Target: SiaC family regulatory phosphoprotein domain-containing protein, from Bacteroidota.

Target sequence: MSPTKNTPEILLNPEGIIRIRGRSIHENVIVFFAPVEDWITQYIINPASVTCVDMNLEYCNSASAKVLIHVLQKITYVSLKNKKFIFNWYYEDGDDDILERGEYFAAILDVPFNFIKIS

Starting binder: QIEIDQLIKYLIKAGELALFYAQPDEDDEEETEEERQFNASLGASYFIDSVTTLLPLVISDIEEQIANQ

Here is the predicted structure of the unmutated complex.
């Protein structure tokens, strides 16, 4: 899916590469992410041995936070198939708001994130 | 293979997250009726989606066990 100024760029690779980059402030965020959620539902039936999720967000409003947490929740289901997931959360040096958002997601999901500083 | 204990843990977590999705902003002492209804609907929808996502994983595992007998 290509980005807009209010929606992120999303890469969905069945070999276990998922990337979400940009801004997520669209009013209809649930509609925007519906095809992503459908893809994930099918993917986790026979997932790759390792599913790597890269999250590089400039901004994420509260409505998008619930949707993204639900997306990540479903990705954790690969562990039920004895497969692994890795959540990488990217943030700019000095961007405490984005870092704190990632820490919040990790706490809600109760799973570890790798916090990766850019520059 | 999927063990019952693992499935139960995932279902409990799904319920916890559904409650989280349904809650208002923690700092908001007053939630509009429209916001309350939206949040309740979101929590219910995400819980149902979680359960319907987990079920095919269990069924797929059982079918594989039967085929291998």

All structures and effects on binding here are computed, not measured, and may be mistaken.

## Mutant 1

The starting binder receives I2→K, L7→Y, Y46→A and S50→D. Near its N-terminus, I2 rests on target L80, which L7 only grazes. In helix 2, Y46 packs against target V67 and H70, and S50 hydrogen-bonds to target Q73.

The result is a large predicted loss, with no reliable bound structure. Removing hydrophobic contacts at both 2 and 46 may be responsible, but the mutations cannot be separated.

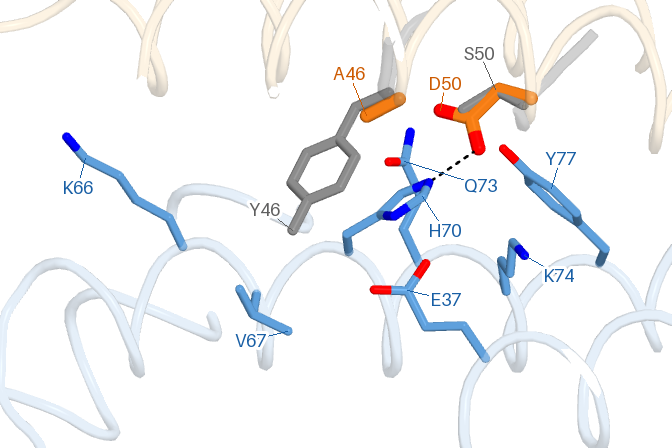
S50→D and Y46→A near target V67, H70 and Q73, with old side chains gray, new ones orange and target residues blue. The close-ups each come from a single predicted structure, whose polar contacts are dashed; the discussion ignores those that don't recur across predictions.

## Mutant 2

Q6→V and Y10→W change helix 1, and F38→W and L42→F change helix 2. Q6 brushes target L80, Y10 lies on target Y77 and L80, and F38 and L42 contact target I30 and K66, respectively.

Together they are predicted to impair binding. W10 spreads onto target T76 and S79, and both W38 and F42 meet target I30, but the binder's N39 and S50 lose their hydrogen bonds to target K66 and Q73. The bulkier rings may shift helix 2 away from its polar partners.

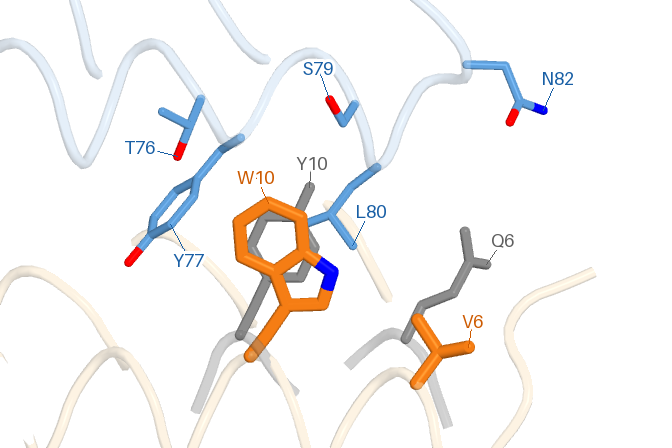
Y10→W and Q6→V with target T76, Y77, S79 and L80.

## Mutant 3

This mutant combines K13→F, F38→L, L42→F and D49→S. In helix 1, K13 hydrogen-bonds to the backbone of target I108 and leans on L109. F38 and L42 meet target I30 and K66. In helix 2, D49 bonds to target H70 and forms a salt bridge with K74, but lies near the like-charged E37.

Predicted binding is essentially unchanged, so the starting binder remains the current lead. F13 packs on target L109 and D110, L38 and F42 make little contact, and S49 hydrogen-bonds to target K74. Relief of charge repulsion may offset the lost salt bridge.

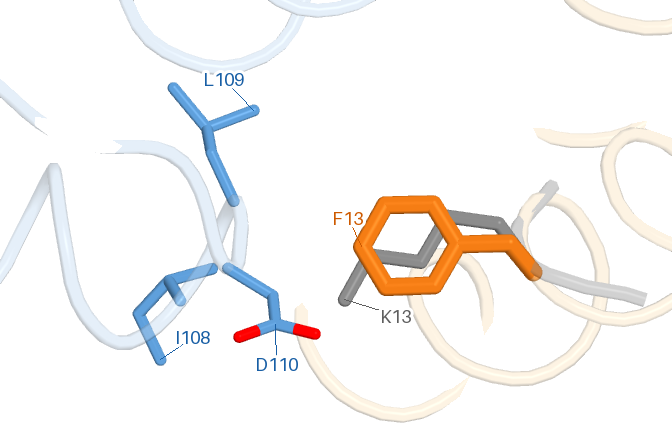
K13→F beside target I108, L109 and D110.

## Mutant 4

The mutations are Y10→M, L17→I and Y21→A in helix 1, plus Y46→R. Y10 covers target Y77 and L80, and L17 touches target Q73 and I108. Y21 packs against target K66, I69 and H70 and hydrogen-bonds to Q73 and the H70 backbone. Y46 sits on target V67 and H70.

A predicted loss follows. M10 keeps the same partners and I17 trades target I108 for I69, but A21 retains only a backbone bond to target K66, and R46 misses target V67. Alanine is probably too short to serve this part of the target helix.

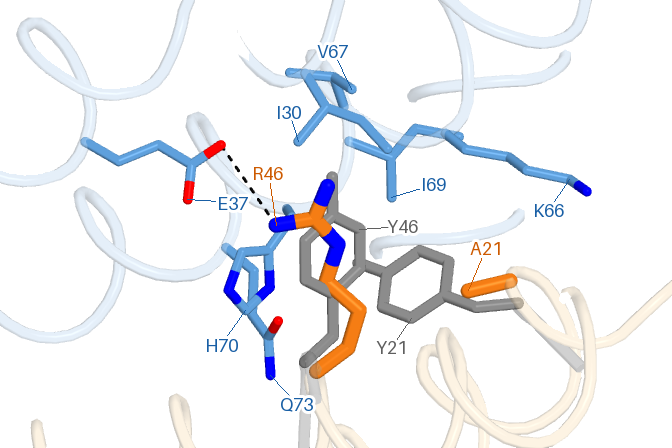
Y46→R and Y21→A around target K66, V67, I69, H70 and Q73.

## Mutant 5

I2→M alone replaces the branched side chain resting on target L80.

This is predicted to impair binding. M2 finds no lasting contact, and farther along, binder L17 slips off target I108 and F20 off target I69. Isoleucine's more rigid shape may help hold helix 1 in place.

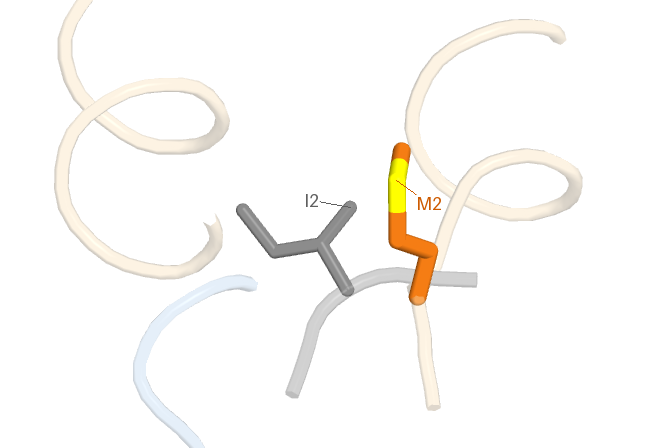
I2→M, with the old binder overlaid on the new pose and no target residue near enough to draw.

## Mutant 6

Y21→K replaces the ring at the end of helix 1 that lies across target K66, I69 and H70 and hydrogen-bonds to Q73.

The mutation gives a predicted gain, and this mutant becomes the current lead. K21 keeps the backbone bond to target K66, packs against H70 and hydrogen-bonds to H70 and Q73. Some packing on target K66 and I69 disappears, so the benefit plausibly comes from a long, flexible hydrogen-bond donor that suits these polar partners.

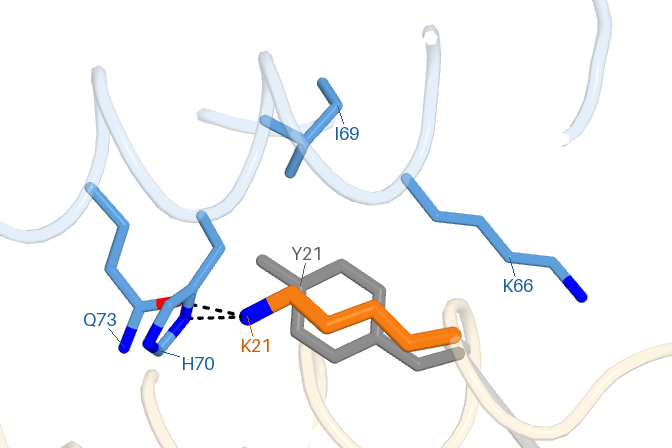
Y21→K among target K66, I69, H70 and Q73.

## Mutant 7

On the lead carrying K21, I2→Y puts an aromatic ring where isoleucine meets target L80.

Binding is predicted to suffer badly. Y2 makes no stable contact, binder L57 and V58 settle against target L80, and binder E64 loses its salt bridge to target K81. As with methionine, the replacement seems unable to fit where isoleucine does.

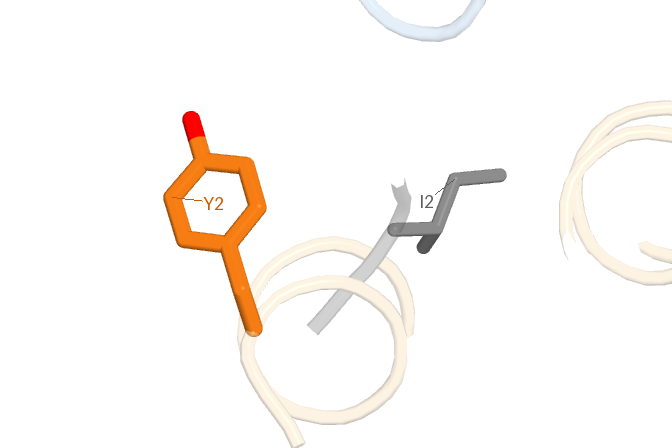
I2→Y, with the old binder overlaid on the new pose and no target residue within drawing range.

## Mutant 8

Helix 2 takes Y46→P, S50→D, T53→L and E64→K. Y46 contacts target H70, S50 bonds to target Q73, T53 nestles among target I44, K74 and Y77, and E64 pairs with target K81.

The predicted loss is large, and no dependable pose emerges. Proline may disrupt the helix, and K64 would face a like charge, though neither effect is isolated.

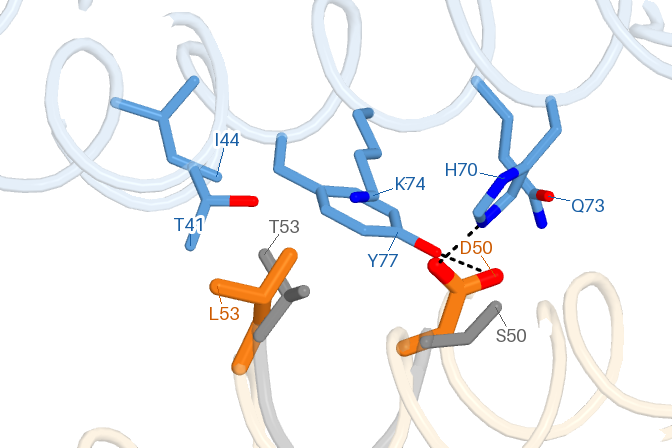
T53→L and S50→D near target I44, Q73, K74 and Y77.

## Mutant 9

K21→N, Q23→E, L42→G and Y46→E are made together. K21 bonds to target H70 and Q73, the backbone of loop residue Q23 bonds to target K66, L42 skims target I30 and K66, and Y46 lies on target H70.

The set is predicted to impair binding severely, leaving the complex unresolved. Asparagine may lack lysine's reach, glycine tends to destabilize helices, and E46 could be repelled by target E37.

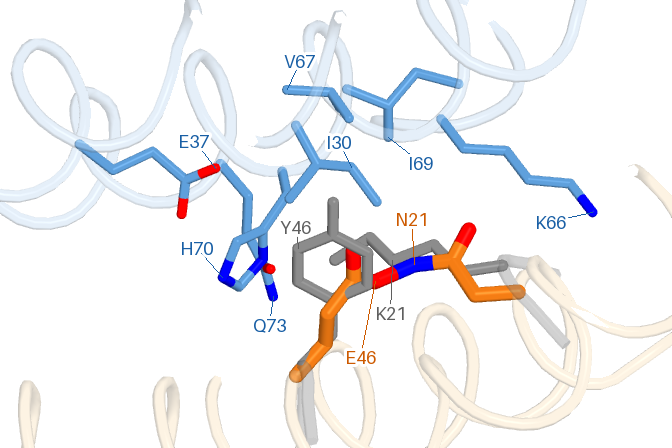
K21→N and Y46→E around target E37, K66, H70 and Q73.

## Mutant 10

Helix 1 receives Y10→K and F20→W, and helix 2 receives S50→D and P56→E. Y10 packs on target Y77 and L80, F20 on target Y104 and I108. S50 bonds to target Q73, while P56 has no regular partner.

The combination is predicted to improve binding and becomes the current lead. K10 keeps tyrosine's partners. W20 extends to target K66 and I69 and hydrogen-bonds to Y104, while D50 bonds to both target Q73 and Y77. E56 hardly reaches target T41, but removing proline may steady the helix. Any of these could contribute. D50 was also in mutants 1 and 8, so it is unlikely to explain their predicted losses alone.

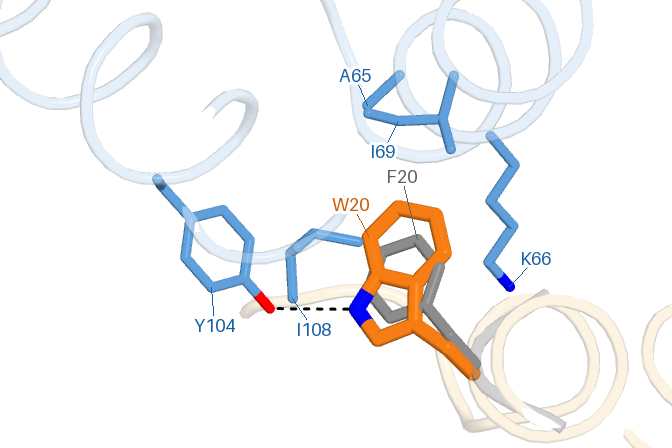
F20→W among target A65, K66, I69, Y104 and I108.

## Mutant 11

L7→K changes a helix 1 residue that only grazes target L80.

A large predicted loss results. K7 now packs on target L80 and binder K10 bonds to target T76, but binder I2 loses its contact with L80. Lysine may displace I2, or leucine may support the binder's own fold; the contacts do not settle this.

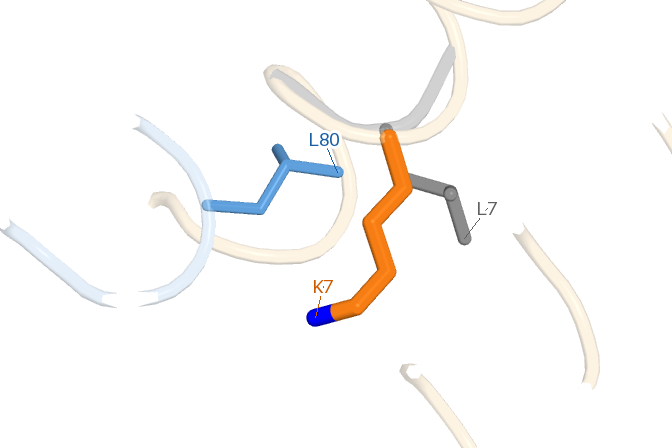
L7→K next to target L80.

## Mutant 12

K10→Y, W20→F and K21→Y restore starting residues, and D25→N alters the loop. K10 rests on target Y77 and L80, W20 bonds to target Y104, and K21 to target H70 and Q73. D25 bonds to target S62 and forms a salt bridge with K66.

Predicted binding stays about level, and the lead is kept. Y10 holds the same partners, F20 loses target Y104, Y21 regains target I69, and N25 hydrogen-bonds to target K66. Since D50 and E56 remain, they may account for much of the earlier predicted gain, although N25 complicates the comparison.

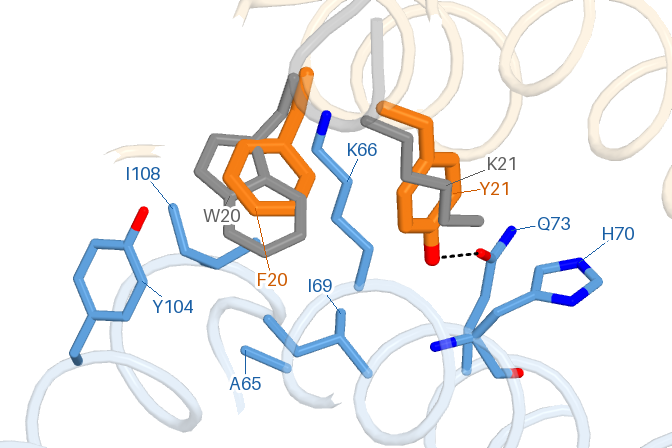
K21→Y and W20→F near target K66, I69, H70, Q73 and Y104.

## Mutant 13

W20→I accompanies T53→D, S60→L and D61→E in helix 2. W20 spans target K66, I69, Y104 and I108, and T53 packs on target K74 and Y77. S60 hydrogen-bonds to target K81, which D61 just reaches.

The outcome is a predicted loss. I20 touches only target I108, and E61 has no steady partner. D53 gains a salt bridge to target K74, and L60 trades its hydrogen bond for packing on target I45. These new contacts may not make up for losing a broad aromatic ring at 20.

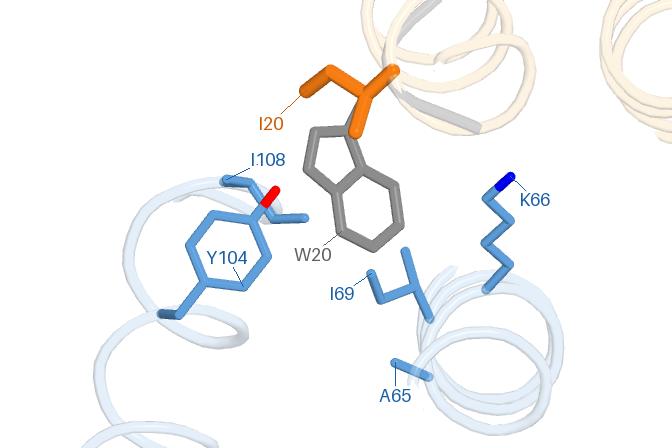
W20→I with target K66, I69, Y104 and I108.

## Mutant 14

Here the mutations are E26→S, F38→L, L54→R and S60→T. Loop residue E26 pairs with target R101. Along helix 2, F38 packs on target I30, L54 on target Y77, and S60 bonds to target K81.

Predicted binding drops sharply, with no trustworthy pose. L38 was tolerated in mutant 3, so the lost salt bridge or the charge introduced at hydrophobic position 54 is a likelier cause.

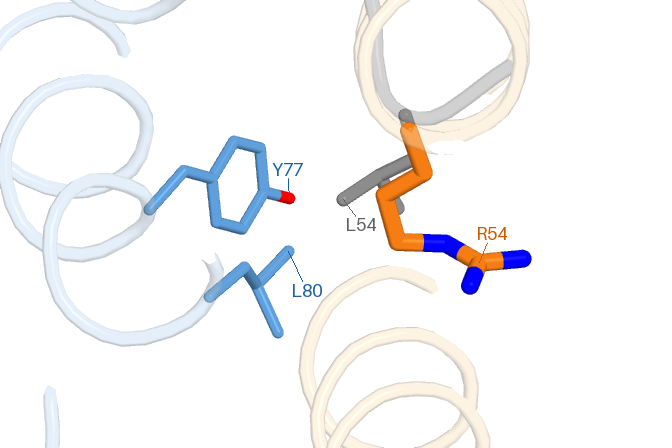
L54→R near target Y77 and L80.

## Mutant 15

This mutant carries L17→Y, E26→K, D49→T and L57→A. L17 fits against target I69, Q73 and I108, and L57, in helix 2, against target I44 and I45. E26 and D49 form salt bridges with target R101 and K74, respectively.

These changes are predicted to impair binding greatly. Both salt bridges vanish, and A57 makes only a backbone bond to target K81. Y17 leaves target I108 for H70 and the K66 backbone, while binder K21 loses its bonds to both. The tyrosine may be crowding out K21.

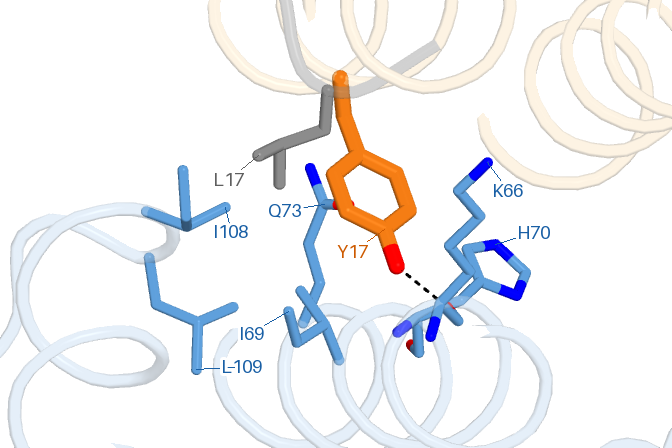
L17→Y among target K66, I69, H70, Q73 and I108.

## Mutant 16

D25→S shortens the loop residue that bonds to target S62 and pairs with target K66.

There is no appreciable predicted change, and the lead stands. S25 only brushes target S62. The lost salt bridge seems dispensable, perhaps because it is exposed to solvent, which also fits the tolerance of N25.

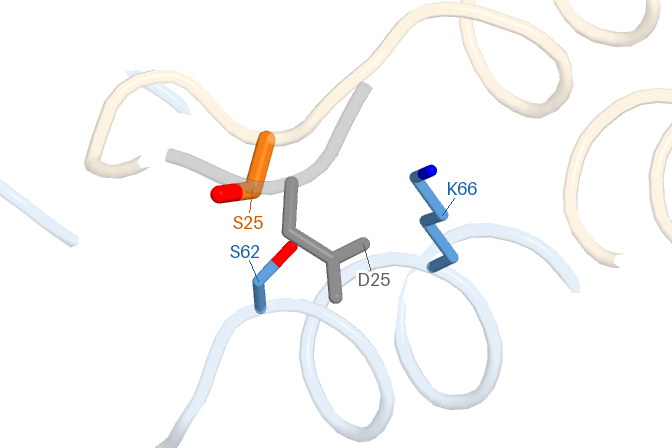
D25→S beside target S62 and K66.

## What the predictions favor

The best design is mutant 10, carrying Y10→K, F20→W, Y21→K, S50→D and P56→E. It shows a large predicted gain over the start, with a confidently modelled interface.

Final binder: QIEIDQLIKKLIKAGELALWKAQPDEDDEEETEEERQFNASLGASYFIDDVTTLLELVISDIEEQIANQ

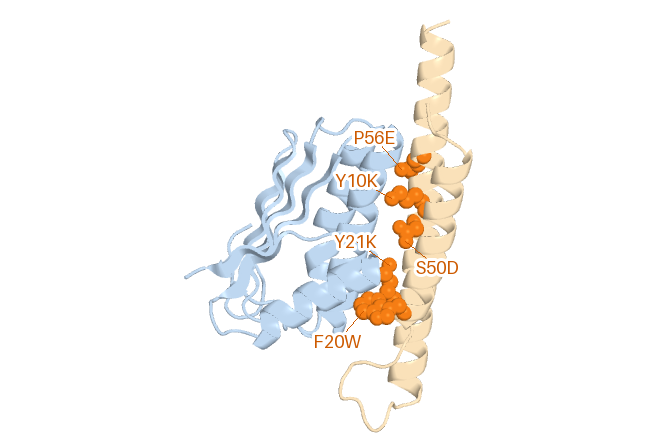
The final complex, with the target pale blue, the binder pale orange and side chains that differ from the start as orange spheres.

The predictions favor a binder whose two helices flank the target stretch from K66 to K81, with hydrogen bonds in the middle and hydrophobic packing around them. Single mutations give the clearest guidance: keep I2 against target L80, keep L7, and use a long donor at 21 for target H70 and Q73. Lysine beats tyrosine there when changed alone.

Combined mutations give weaker evidence. They favor an aromatic residue at 20 facing target I69, Y104 and I108, tyrosine at 46 over target H70, and leucines at 17, 54 and 57 against target I108, Y77 and the I44–I45 patch, respectively. Aspartate at 50 suits target Q73 and Y77, with glutamate at 56 in place of proline. Acidic residues at 26 and 49 complement target R101 and K74, though S49 appears tolerable. Position 10 accepts lysine or tyrosine, and 25 need not be charged.

The predictions argue against methionine or tyrosine at 2 and lysine at 7, and, less directly, against short side chains at 21, replacing Y46, or putting proline or glycine into helix 2.